# Supplementary Note: Sequence Edits in a Nanobody Directed at an ABM Domain-Containing Protein

## Target and starting design

The target is an ABM domain-containing protein from Bacteroidota, possibly one domain of a longer chain. No laboratory measurements are used; the structures and the binding effects alike are computational predictions.

Target sequence: MTKKVFAYIWEYIVKEEYMTEFEKVYGPEGDWVQLFRKGKGYFATDLDQDMHSTNRFLTVDYWNTKEDRDNFHKKYSKEFLELDKHCERFTEQERLIGDFDTTMNRYYKM

Starting nanobody sequence: EVQLVESGGGLVRAGGSLRLSCAASLRTPLSSFITMGWFRQDPGKEREFVAAIIIDYGITSYPDSVKGRFTISKDNARNAVYLQMNNLKPEDTAVYYCAVKDKFSLGPSFYQYWGQGTQVTVSS

Here is the predicted structure of the unmutated complex.
Amino acid sequence: MTKKVFAYIWEYIVKEEYMTEFEKVYGPEGDWVQLFRKGKGYFATDLDQDMHSTNRFLTVDYWNTKEDRDNFHKKYSKEFLELDKHCERFTEQERLIGDFDTTMNRYYKM
Amino acid sequence: EVQLVESGGGLVRAGGSLRLSCAASLRTPLSSFITMGWFRQDPGKEREFVAAIIIDYGITSYPDSVKGRFTISKDNARNAVYLQMNNLKPEDTAVYYCAVKDKFSLGPSFYQYWGQGTQVTVSS
């Protein structure tokens, strides 16, 4: 059986001097995921690095529903906004790819 | 296409007040964006962040230079955002721009759509 989740995808062009810190903060064990885990309905995050343009990354954040992600922003808005402010220095560009209803066969994250 | 139109600029004496307005096009309500901000630019200088609001939540941010004197607010009925500027000083003289972004962020970066600007002049 497949699972339907809400996916939220961002693209980042990362400044060369911040590559290591970006990967640490945005990675699956990083500060963003630690914050997201406080939210009801948070499911998973992927950090994808472009193999042909290595300063280009995508994040895919998965939530059970869009409502769960919206409620997370409301409840943890202070923490979210503070972390975002710190992180803006890492990147040259950030672009919202979109919000998606996602059908997947992945169920588990430890 | 998103169009933003500022209004309410003008000439005012130091200590006075002005209210700037930013209206979005009828086809694109302001509620379509997450964050709206006001910026200003002196001739020959970098654009300066002045205020931001997370539209749906009413969360605001201001730099110290205007905190306590400027207030950003929204009016859903008129599809507009305002910047109330009180106790104006000559150093507040600038072209003021409104801008929006589809990002949950109070920081000054990555605004996507900008208005054309409105002149504010504060005389001694």
């Amino acid at each position: 059986m497949t699972k339907k989740v809400f996916a939220y995808i961002w693209e980042y062009i990362v400044k060369e001097e911040y590559m290591t810190e970006f990967e640490k903060v945005y990675g699956p064990e990083g500060d963003w995921v630690q914050l997201f885990r406080k939210g009801k309905g948070y499911f998973a995050t992927d950090l994808d690095q472009d193999m042909h343009s290595t300063n280009r990354f995508l994040t895919v954040d998965y939530w059970n529903t869009k409502e769960d992600r919206d409620n997370f922003h409301k409840k943890y808005s202070k923490e979210f906004l503070e972390l975002d402010k710190h992180c803006e220095r890492f990147t040259e560009q950030e672009r919202l790819i979109g919000d998606f209803d996602t059908t997947m066969n992945r169920y588990y994250k430890m | 296409e998103v169009q933003l139109v500022e209004s309410g600029g003008g000439l005012v004496r130091a200590g006075g007040s002005l209210r700037l307005s930013c209206a979005a096009s009828l086809r694109t309500p302001l509620s379509s964006f997450i964050t709206m901000g006001w910026f200003r630019q002196d001739p020959g200088k970098e654009r300066e962040f002045v205020a931001a609001i997370i539209i749906d939540y009413g969360i605001t941010s201001y730099p110290d230079s205007v905190k306590g004197r400027f207030t950003i607010s929204k009016d859903n009925a008129r599809n507009a955002v305002y910047l109330q500027m009180n106790n104006l000083k000559p150093e507040d003289t600038a072209v003021y721009y409104c801008a929006v972004k589809d990002k949950f962020s109070l920081g000054p970066s990555f605004y996507q759509y900008w208005g054309q600007g409105t002149q504010v002049t504060v005389s001694s």

Numbering runs sequentially along each chain, not by an antibody scheme. The starting design sits mainly through CDR3. Its Phe104 packs against target His73, Ser77, Phe80 and Leu81, and Leu106 also meets Leu81. Lys103 packs on Trp10 and forms salt bridges with Asp84, Glu88 and Glu94, while Ser105 hydrogen-bonds to Asp84 and Glu88. Phe110 lies against Glu88, Gln93 and Glu94. From CDR2, Tyr57 hydrogen-bonds to the backbone of Asp70 and packs on His73 and Lys74, and Ile59 touches Leu81. The site is therefore a greasy helical patch beside a cluster of acids. Each variant below is compared with the parent sequence, the best design so far.

## p.Phe33Glu, p.Gly107Arg and p.Ser109Gly

This variant combines one CDR1 edit, p.Phe33Glu, with two in CDR3, p.Gly107Arg and p.Ser109Gly. It is predicted to bind better, and all three edits carry forward. Phe33 has no steady contact; Glu33 hydrogen-bonds to His73, though near the like-charged Asp70. Gly107 only grazes Glu88, whereas Arg107 packs on Asp84, Lys85 and Glu88 and forms salt bridges with Asp84 and Glu94. Gly109 makes no steady contact. Lys103 loses its salt bridges to Asp84 and Glu88, and Ser105 its bond to Glu88. Positive charge beside the acids probably helps, but no edit is isolated.

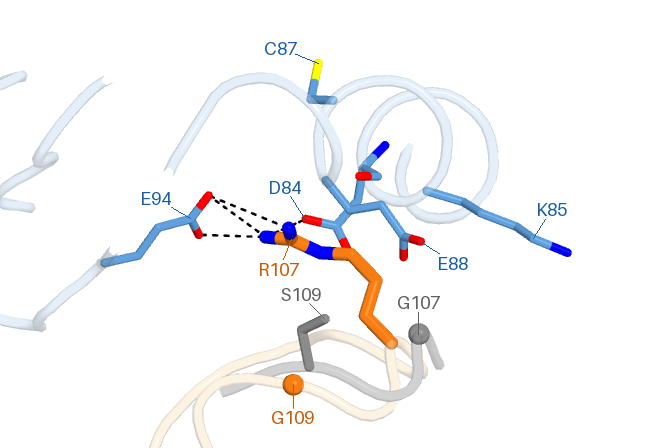
Close-up of p.Gly107Arg and p.Ser109Gly, old side chains gray and new ones orange, with target Asp84, Glu88 and Glu94 in blue. Dashes in these pictures mark polar contacts in a single prediction; the text counts only contacts that most of the models share.

## p.Ile59Arg and p.Leu106Met

The edits are p.Ile59Arg in CDR2 and p.Leu106Met in CDR3. Together they are predicted to impair binding severely, so the parent sequence stands. Both original residues pack on Leu81; the variant has no reliable placement from which to read new contacts. A charged Arg facing nonpolar Leu81 is a plausible cause, though the Met edit is not tested separately.

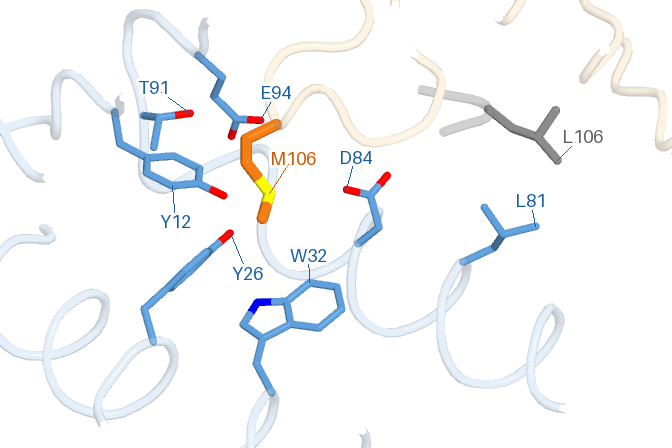
Close-up of p.Leu106Met, laid onto the parent pose, near target Leu81, Asp84 and Glu94.

## p.Glu33Phe, p.Tyr57Phe and p.Ser105Arg

Here p.Glu33Phe (CDR1), p.Tyr57Phe (CDR2) and p.Ser105Arg (CDR3) are combined. The variant is predicted to bind far worse and is set aside. In the parent sequence, Glu33 hydrogen-bonds to His73, Tyr57 to the Asp70 backbone, and Ser105 to Asp84. The new side chains cannot be placed with confidence. Phe33 cannot replace the hydrogen bond to His73, which may contribute to the loss.

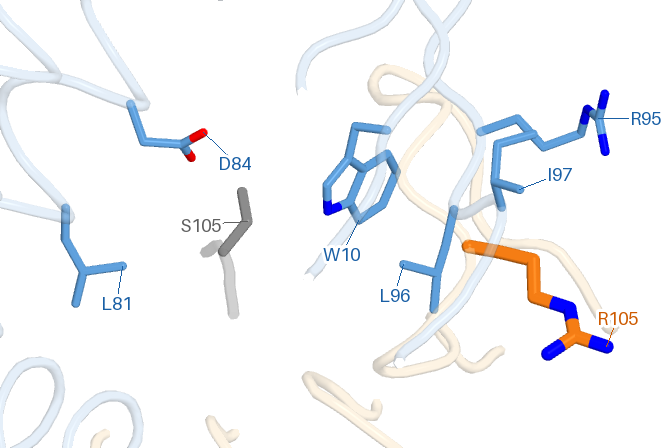
Close-up of p.Ser105Arg, laid onto the parent pose, near target Trp10, Leu81 and Asp84.

## p.Asp102Met, p.Phe104Asn and p.Phe110Tyr

All three edits, p.Asp102Met, p.Phe104Asn and p.Phe110Tyr, fall in CDR3. Affinity is expected to be greatly reduced, and none is kept. Before the change, Asp102 packs on Leu96, Phe104 covers His73, Ser77, Phe80 and Leu81, and Phe110 lies along Glu92, Gln93 and Glu94. The altered loop has no dependable pose. Polar Asn104 is likely a poor match for Phe80 and Leu81, but the edits are not separated.

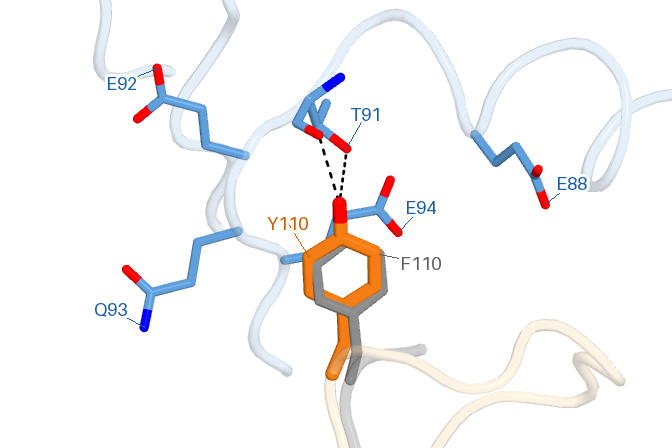
Close-up of p.Phe110Tyr near target Glu88, Thr91, Glu92 and Glu94.

## p.Phe104Ile and p.Ser105Arg

Two neighboring CDR3 edits, p.Phe104Ile and p.Ser105Arg, make up this variant. It is predicted to be strongly deleterious, leaving the parent sequence in place. Phe104 packs on His73, Ser77, Phe80 and Leu81, and Ser105 hydrogen-bonds to Asp84; neither replacement settles into a trustworthy position. Ile104 stays hydrophobic but lacks an aromatic ring, a possible reason for the drop.

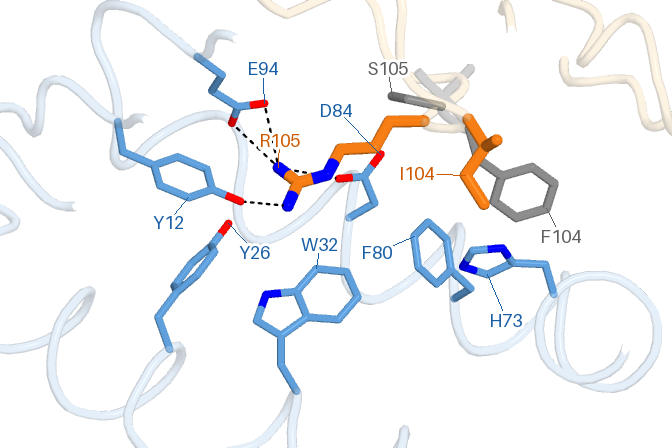
Close-up of p.Phe104Ile and p.Ser105Arg near target His73, Phe80 and Asp84.

## p.Ser105Ala, p.Arg107Leu and p.Phe110Tyr

CDR3 receives p.Ser105Ala, p.Arg107Leu and p.Phe110Tyr. The combination is predicted to bind far worse, and the parent sequence is retained. Ser105 bonds to Asp84, and Arg107 forms salt bridges with Asp84 and Glu94, while Phe110 packs on Glu92, Gln93 and Glu94. No new contact can be read reliably. Uncharged Leu107 cannot form those salt bridges, so lost charge probably matters.

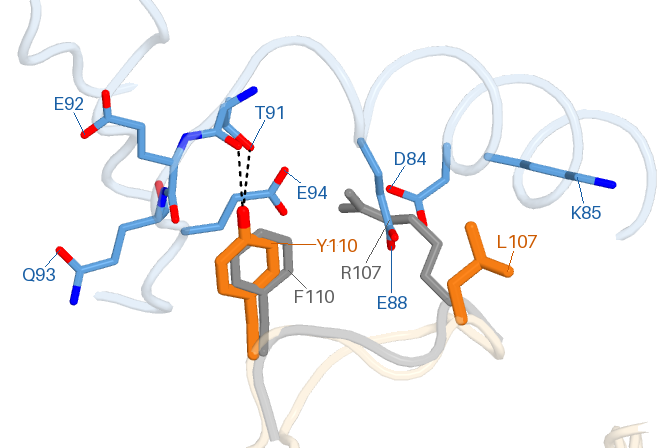
Close-up of p.Arg107Leu and p.Phe110Tyr near target Asp84, Glu88, Glu92 and Glu94.

## p.Ser32Thr and p.Leu106Phe

This variant pairs p.Ser32Thr in CDR1 with p.Leu106Phe in CDR3. It is predicted to bind worse, and neither edit is adopted. Ser32 has no steady contact, whereas Thr32 hydrogen-bonds to and packs on Lys66. Phe106 keeps Leu106's packing on Leu81. Elsewhere, Ile59 loses Leu81, Arg107 loses Lys85 and Phe110 loses Glu92. The larger Phe106 may disturb these neighbors, outweighing the gain at Lys66.

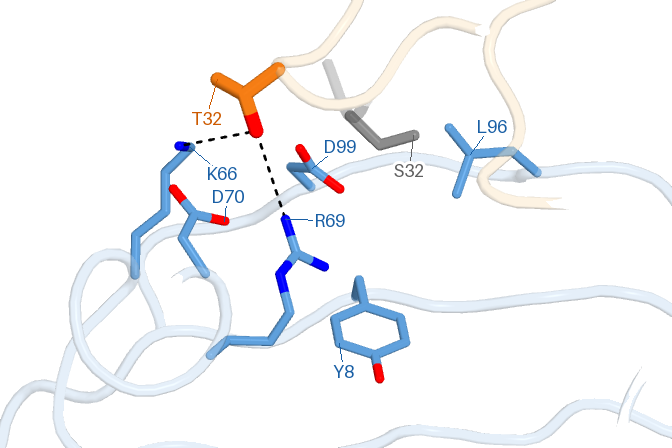
Close-up of p.Ser32Thr near target Lys66, Arg69 and Asp70.

## p.Ser32Tyr, p.Tyr57Ile and p.Ser105Arg

One edit falls in each CDR: p.Ser32Tyr, p.Tyr57Ile and p.Ser105Arg. Binding is predicted to be much worse, and the parent sequence remains unchanged. Ser32 touches nothing steadily, Tyr57 bonds to the Asp70 backbone and packs on His73 and Lys74, and Ser105 bonds to Asp84. The replacements lack a credible pose. Arg105 should be attracted to Asp84, so simple charge does not explain the result.

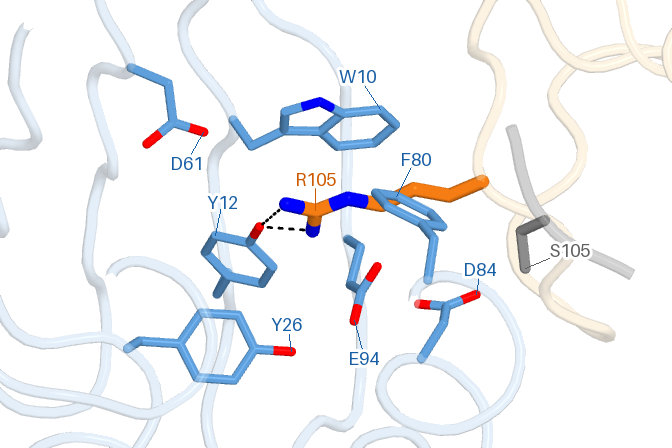
Close-up of p.Ser105Arg near target Trp10, Phe80, Asp84 and Glu94.

## p.Ser32Glu and p.Leu106Arg

The changes are p.Ser32Glu in CDR1 and p.Leu106Arg in CDR3. They are predicted to impair binding heavily and are not carried forward. Ser32 makes no steady contact, while Leu106 packs on Leu81. The variant's own contacts cannot be assigned. A charged Arg in place of Leu is probably unfavorable against nonpolar Leu81, though Glu32 may also contribute.

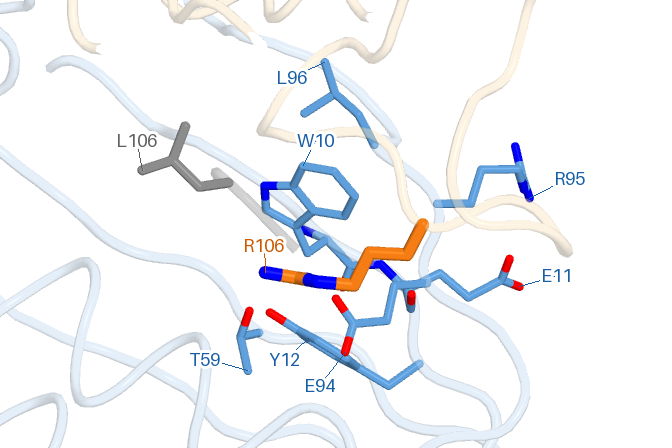
Close-up of p.Leu106Arg, laid onto the parent pose, near target Trp10, Glu94 and Leu96.

## p.Ser31Tyr and p.Ser105Lys

CDR1 takes p.Ser31Tyr and CDR3 takes p.Ser105Lys. Affinity is expected to fall sharply, so the parent sequence persists. Ser31 has no steady partner and Ser105 hydrogen-bonds to Asp84; where the new residues sit is uncertain. Lys105 carries the charge opposite to Asp84, so the known contacts do not account for the loss.

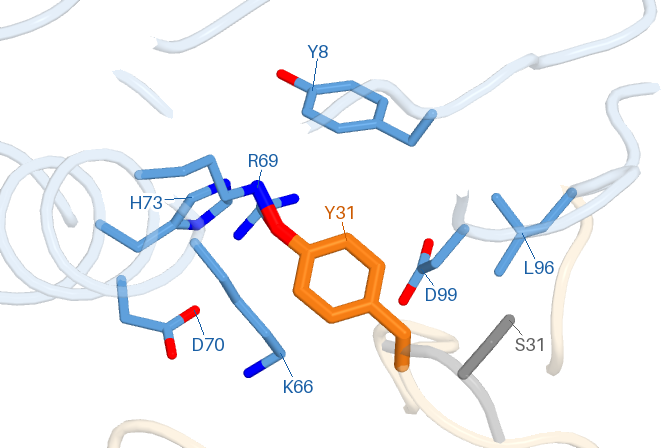
Close-up of p.Ser31Tyr near target Lys66, Arg69, Leu96 and Asp99.

## p.Ser31Asn, p.Ser32Gln and p.Phe104His

Two CDR1 edits, p.Ser31Asn and p.Ser32Gln, accompany p.Phe104His in CDR3. This variant is predicted to bind far worse and is dropped. The two serines have no steady contacts, but Phe104 packs on His73, Ser77, Phe80 and Leu81. The changed interface is not confidently resolved. His is smaller and more polar than Phe, which may suit this greasy patch less well.

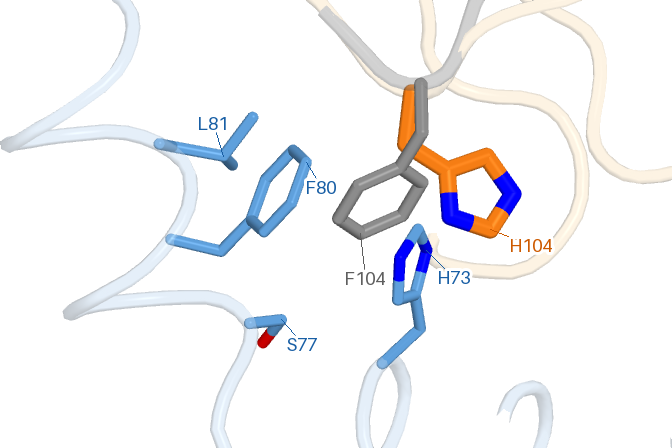
Close-up of p.Phe104His near target His73, Ser77, Phe80 and Leu81.

## p.Ser31Asn, p.Leu106Val and p.Phe110Ala

The edits are p.Ser31Asn in CDR1, with p.Leu106Val and p.Phe110Ala in CDR3. Their combined effect is predicted to be highly deleterious; the parent sequence holds. Leu106 packs on Leu81, and Phe110 on Glu92, Gln93 and Glu94, while Ser31 contacts nothing steadily. The new arrangement cannot be trusted in detail. Val106 is smaller than Leu and may cover Leu81 less fully, but the edits are confounded.

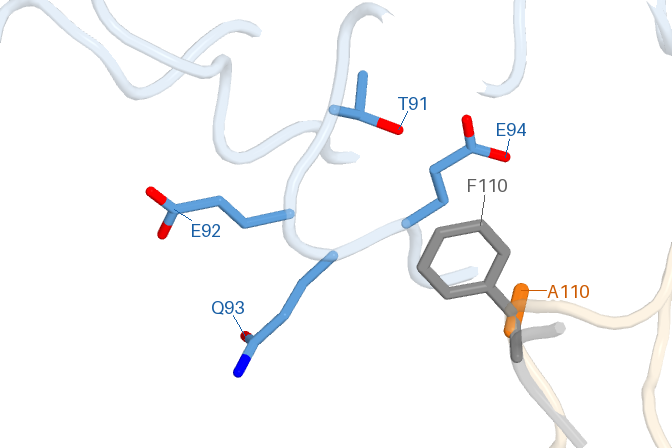
Close-up of p.Phe110Ala near target Thr91, Glu92, Gln93 and Glu94.

## p.Glu33Asp and p.Phe104Val

This variant joins p.Glu33Asp in CDR1 to p.Phe104Val in CDR3. It is predicted to bind far worse, and both edits are rejected. Asp33 gains a salt bridge with Arg69 but loses the hydrogen bond to His73 and stays near like-charged Asp70. Val104 keeps His73 and Phe80 but loses Ser77 and Leu81. The smaller, non-aromatic Val probably leaves the greasy patch less covered.

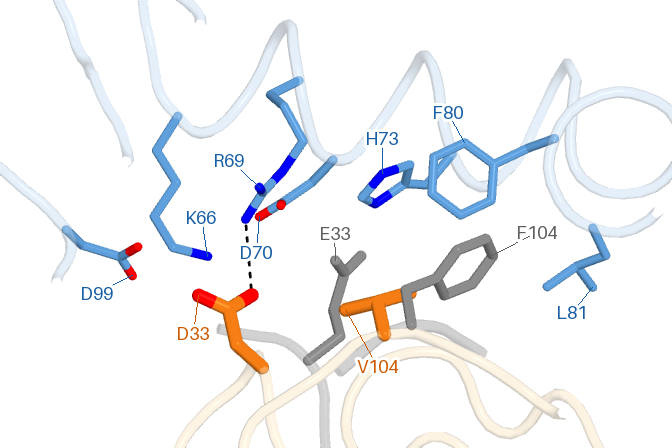
Close-up of p.Glu33Asp and p.Phe104Val near target Arg69, Asp70, His73 and Leu81.

## p.Ile59Val and p.Ser105His

Here p.Ile59Val in CDR2 meets p.Ser105His in CDR3. The pair is predicted to impair binding strongly, and the parent sequence stays as it is. Ile59 packs on Leu81 and Ser105 bonds to Asp84; no firm contacts emerge for the replacements. Val is still hydrophobic, so the contacts leave the size of this loss unexplained.

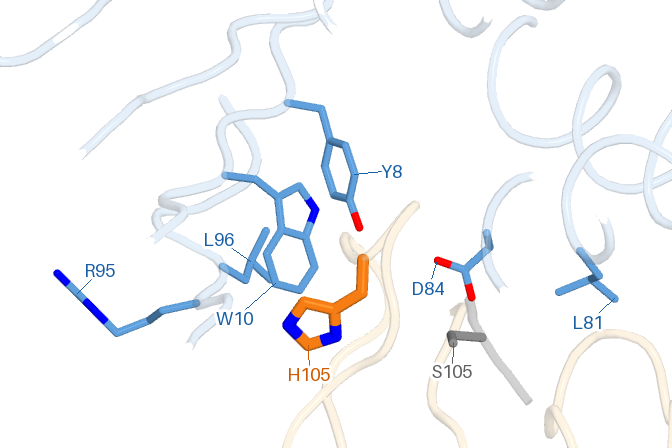
Close-up of p.Ser105His, laid onto the parent pose, near target Trp10, Leu81 and Asp84.

## p.Ser31Tyr and p.Tyr57Ala

The edits are p.Ser31Tyr in CDR1 and p.Tyr57Ala in CDR2. The variant is predicted to bind better, and both edits enter the parent sequence. Tyr31 packs on Gly98 and Asp99, where Ser31 had no steady contact. Ala57 gives up Tyr57's bond to the Asp70 backbone and its packing on His73 and Lys74. Ser32 gains a hydrogen bond to Arg69. The new CDR1 contacts may compensate for those lost from CDR2.

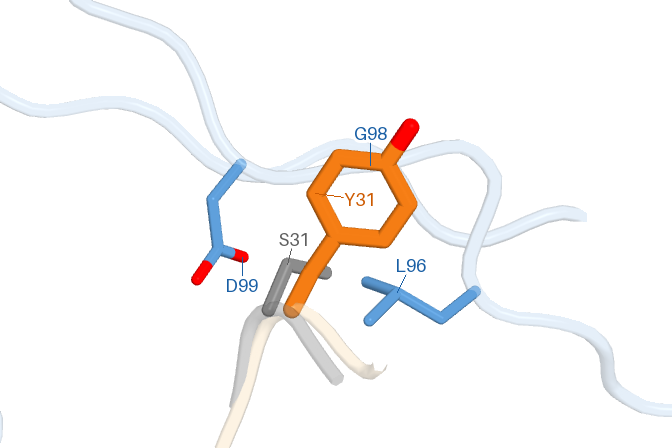
Close-up of p.Ser31Tyr near target Leu96, Gly98 and Asp99.

## p.Glu33His, p.Arg107Asn and p.Phe110Asn

CDR1 carries p.Glu33His; CDR3 carries p.Arg107Asn and p.Phe110Asn. Binding is predicted to be far worse, and nothing is carried over. His33 still packs on His73 but loses the hydrogen bond. Asn107 hydrogen-bonds to Asp84, including its backbone, and to Glu88, yet has no salt bridges. Asn110 merely brushes Glu94. Lys103 regains its salt bridge with Asp84. Losing Arg107's positive charge is a likely contributor.

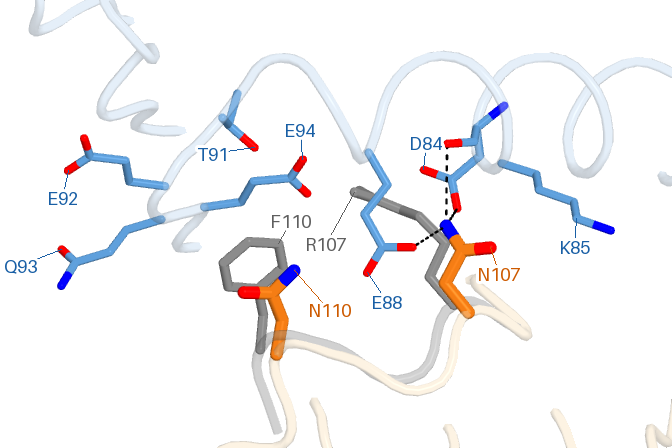
Close-up of p.Arg107Asn and p.Phe110Asn near target Asp84, Glu88, Glu92 and Glu94.

## p.Tyr31Gly, p.Asp56Ser and p.Phe110Arg

This variant has p.Tyr31Gly in CDR1, p.Asp56Ser in CDR2 and p.Phe110Arg in CDR3. It is predicted to improve binding, and all three edits join the parent sequence. Gly31 retains only faint contact with Leu96 and Asp99, and Ser56 just reaches Lys74. Arg110 replaces Phe110's packing with a salt bridge to Glu94 and hydrogen bonds to Thr91 and the backbones of Glu88 and Thr91. Lys103 also gains a salt bridge with Asp84. Arg110's charge suits the acidic surroundings and may drive the gain, though it is not tested alone.

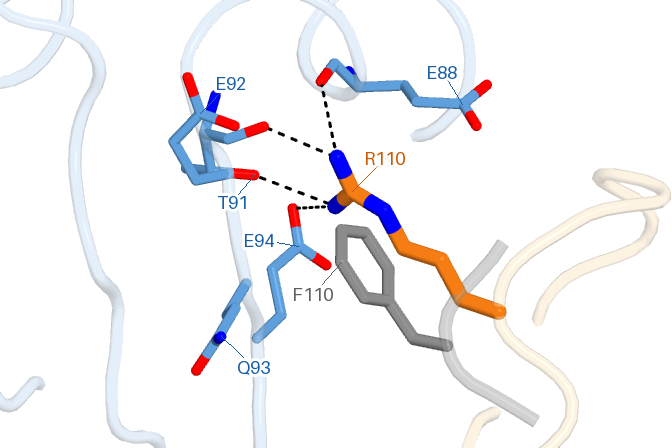
Close-up of p.Phe110Arg near target Glu88, Thr91 and Glu94.

## p.Ser32Ala, p.Phe104Met and p.Ser105Lys

The edits are p.Ser32Ala in CDR1 and p.Phe104Met and p.Ser105Lys in CDR3. They are predicted to reduce affinity greatly, so the parent sequence is kept. Ser32 hydrogen-bonds to Arg69 and Asp99, Phe104 packs across His73, Ser77, Phe80 and Leu81, and Ser105 bonds to Asp84. The replacements have no secure placement. Ala32 cannot make side-chain hydrogen bonds and Met104 lacks an aromatic ring; either may contribute.

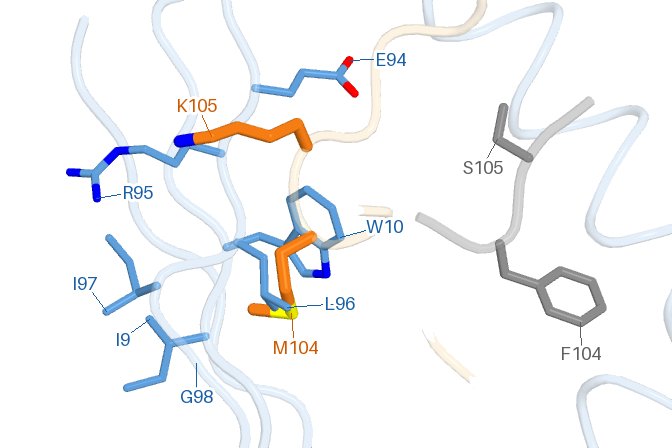
Close-up of p.Phe104Met and p.Ser105Lys, laid onto the parent pose, near target Trp10, Glu94 and Leu96.

## p.Phe104Lys, p.Leu106Tyr and p.Arg107Gln

Three CDR3 edits, p.Phe104Lys, p.Leu106Tyr and p.Arg107Gln, are made together. The variant is predicted to bind far worse and is discarded. Phe104 and Leu106 share Leu81, while Arg107 forms salt bridges with Asp84, Glu88 and Glu94. The new contacts remain undefined. Placing charged Lys104 on a greasy patch and removing charge at 107 both plausibly hurt.

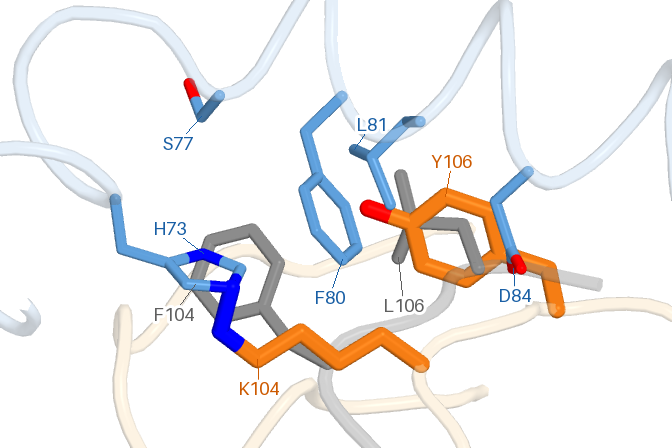
Close-up of p.Phe104Lys and p.Leu106Tyr near target His73, Phe80, Leu81 and Asp84.

## Best design

The best design is the variant that introduces Gly31, Ser56 and Arg110. Relative to the start, it carries p.Ser31Gly, p.Phe33Glu, p.Asp56Ser, p.Tyr57Ala, p.Gly107Arg, p.Ser109Gly and p.Phe110Arg. It is predicted to bind far better than the starting design, with a confidently modelled interface.

Final nanobody sequence: EVQLVESGGGLVRAGGSLRLSCAASLRTPLGSEITMGWFRQDPGKEREFVAAIIISAGITSYPDSVKGRFTISKDNARNAVYLQMNNLKPEDTAVYYCAVKDKFSLRPGRYQYWGQGTQVTVSS

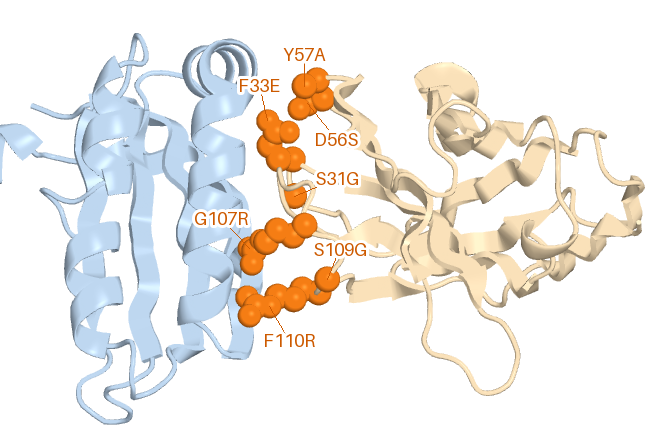
The whole final complex, target pale blue and binder pale orange, with side chains that differ from the start as orange spheres.

## What this target wants from a binder

The predictions favor a CDR3 that joins a greasy center to a positively charged rim. At 104, Phe covers His73, Ser77, Phe80 and Leu81; every replacement tried there, whether polar, charged or aliphatic, accompanies a large predicted loss. Leu106 is likewise favored against Leu81, since even Phe, which keeps that contact, comes with a worse result.

Around the acids Asp84, Glu88 and Glu94, the predictions favor Lys103, Arg107 and Arg110. Leu, Asn and Gln at 107 all appear in much weaker variants. At 110, Arg appears in an improved variant, while Tyr, Ala and Asn appear only in poor ones. Ser105, bonded to Asp84, is best left alone: Arg, Lys, His and Ala all accompany large losses, for reasons the contacts do not settle.

In CDR1, Glu33 is favored for its bond to His73 despite nearby Asp70, and Ser32 for its bonds to Arg69 and Asp99. Position 31 is more tolerant, as both Tyr and Gly occur in improved variants. In CDR2, Tyr57 appears dispensable, while Ile54 packs on Leu81 in the best design; changes at Ile59 appear only in poor variants.

What to avoid, then, is charge or polarity over Phe80 and Leu81, and loss of positive charge beside the acids. Because almost every edit is tested in company, these remain predicted tendencies, not isolated effects.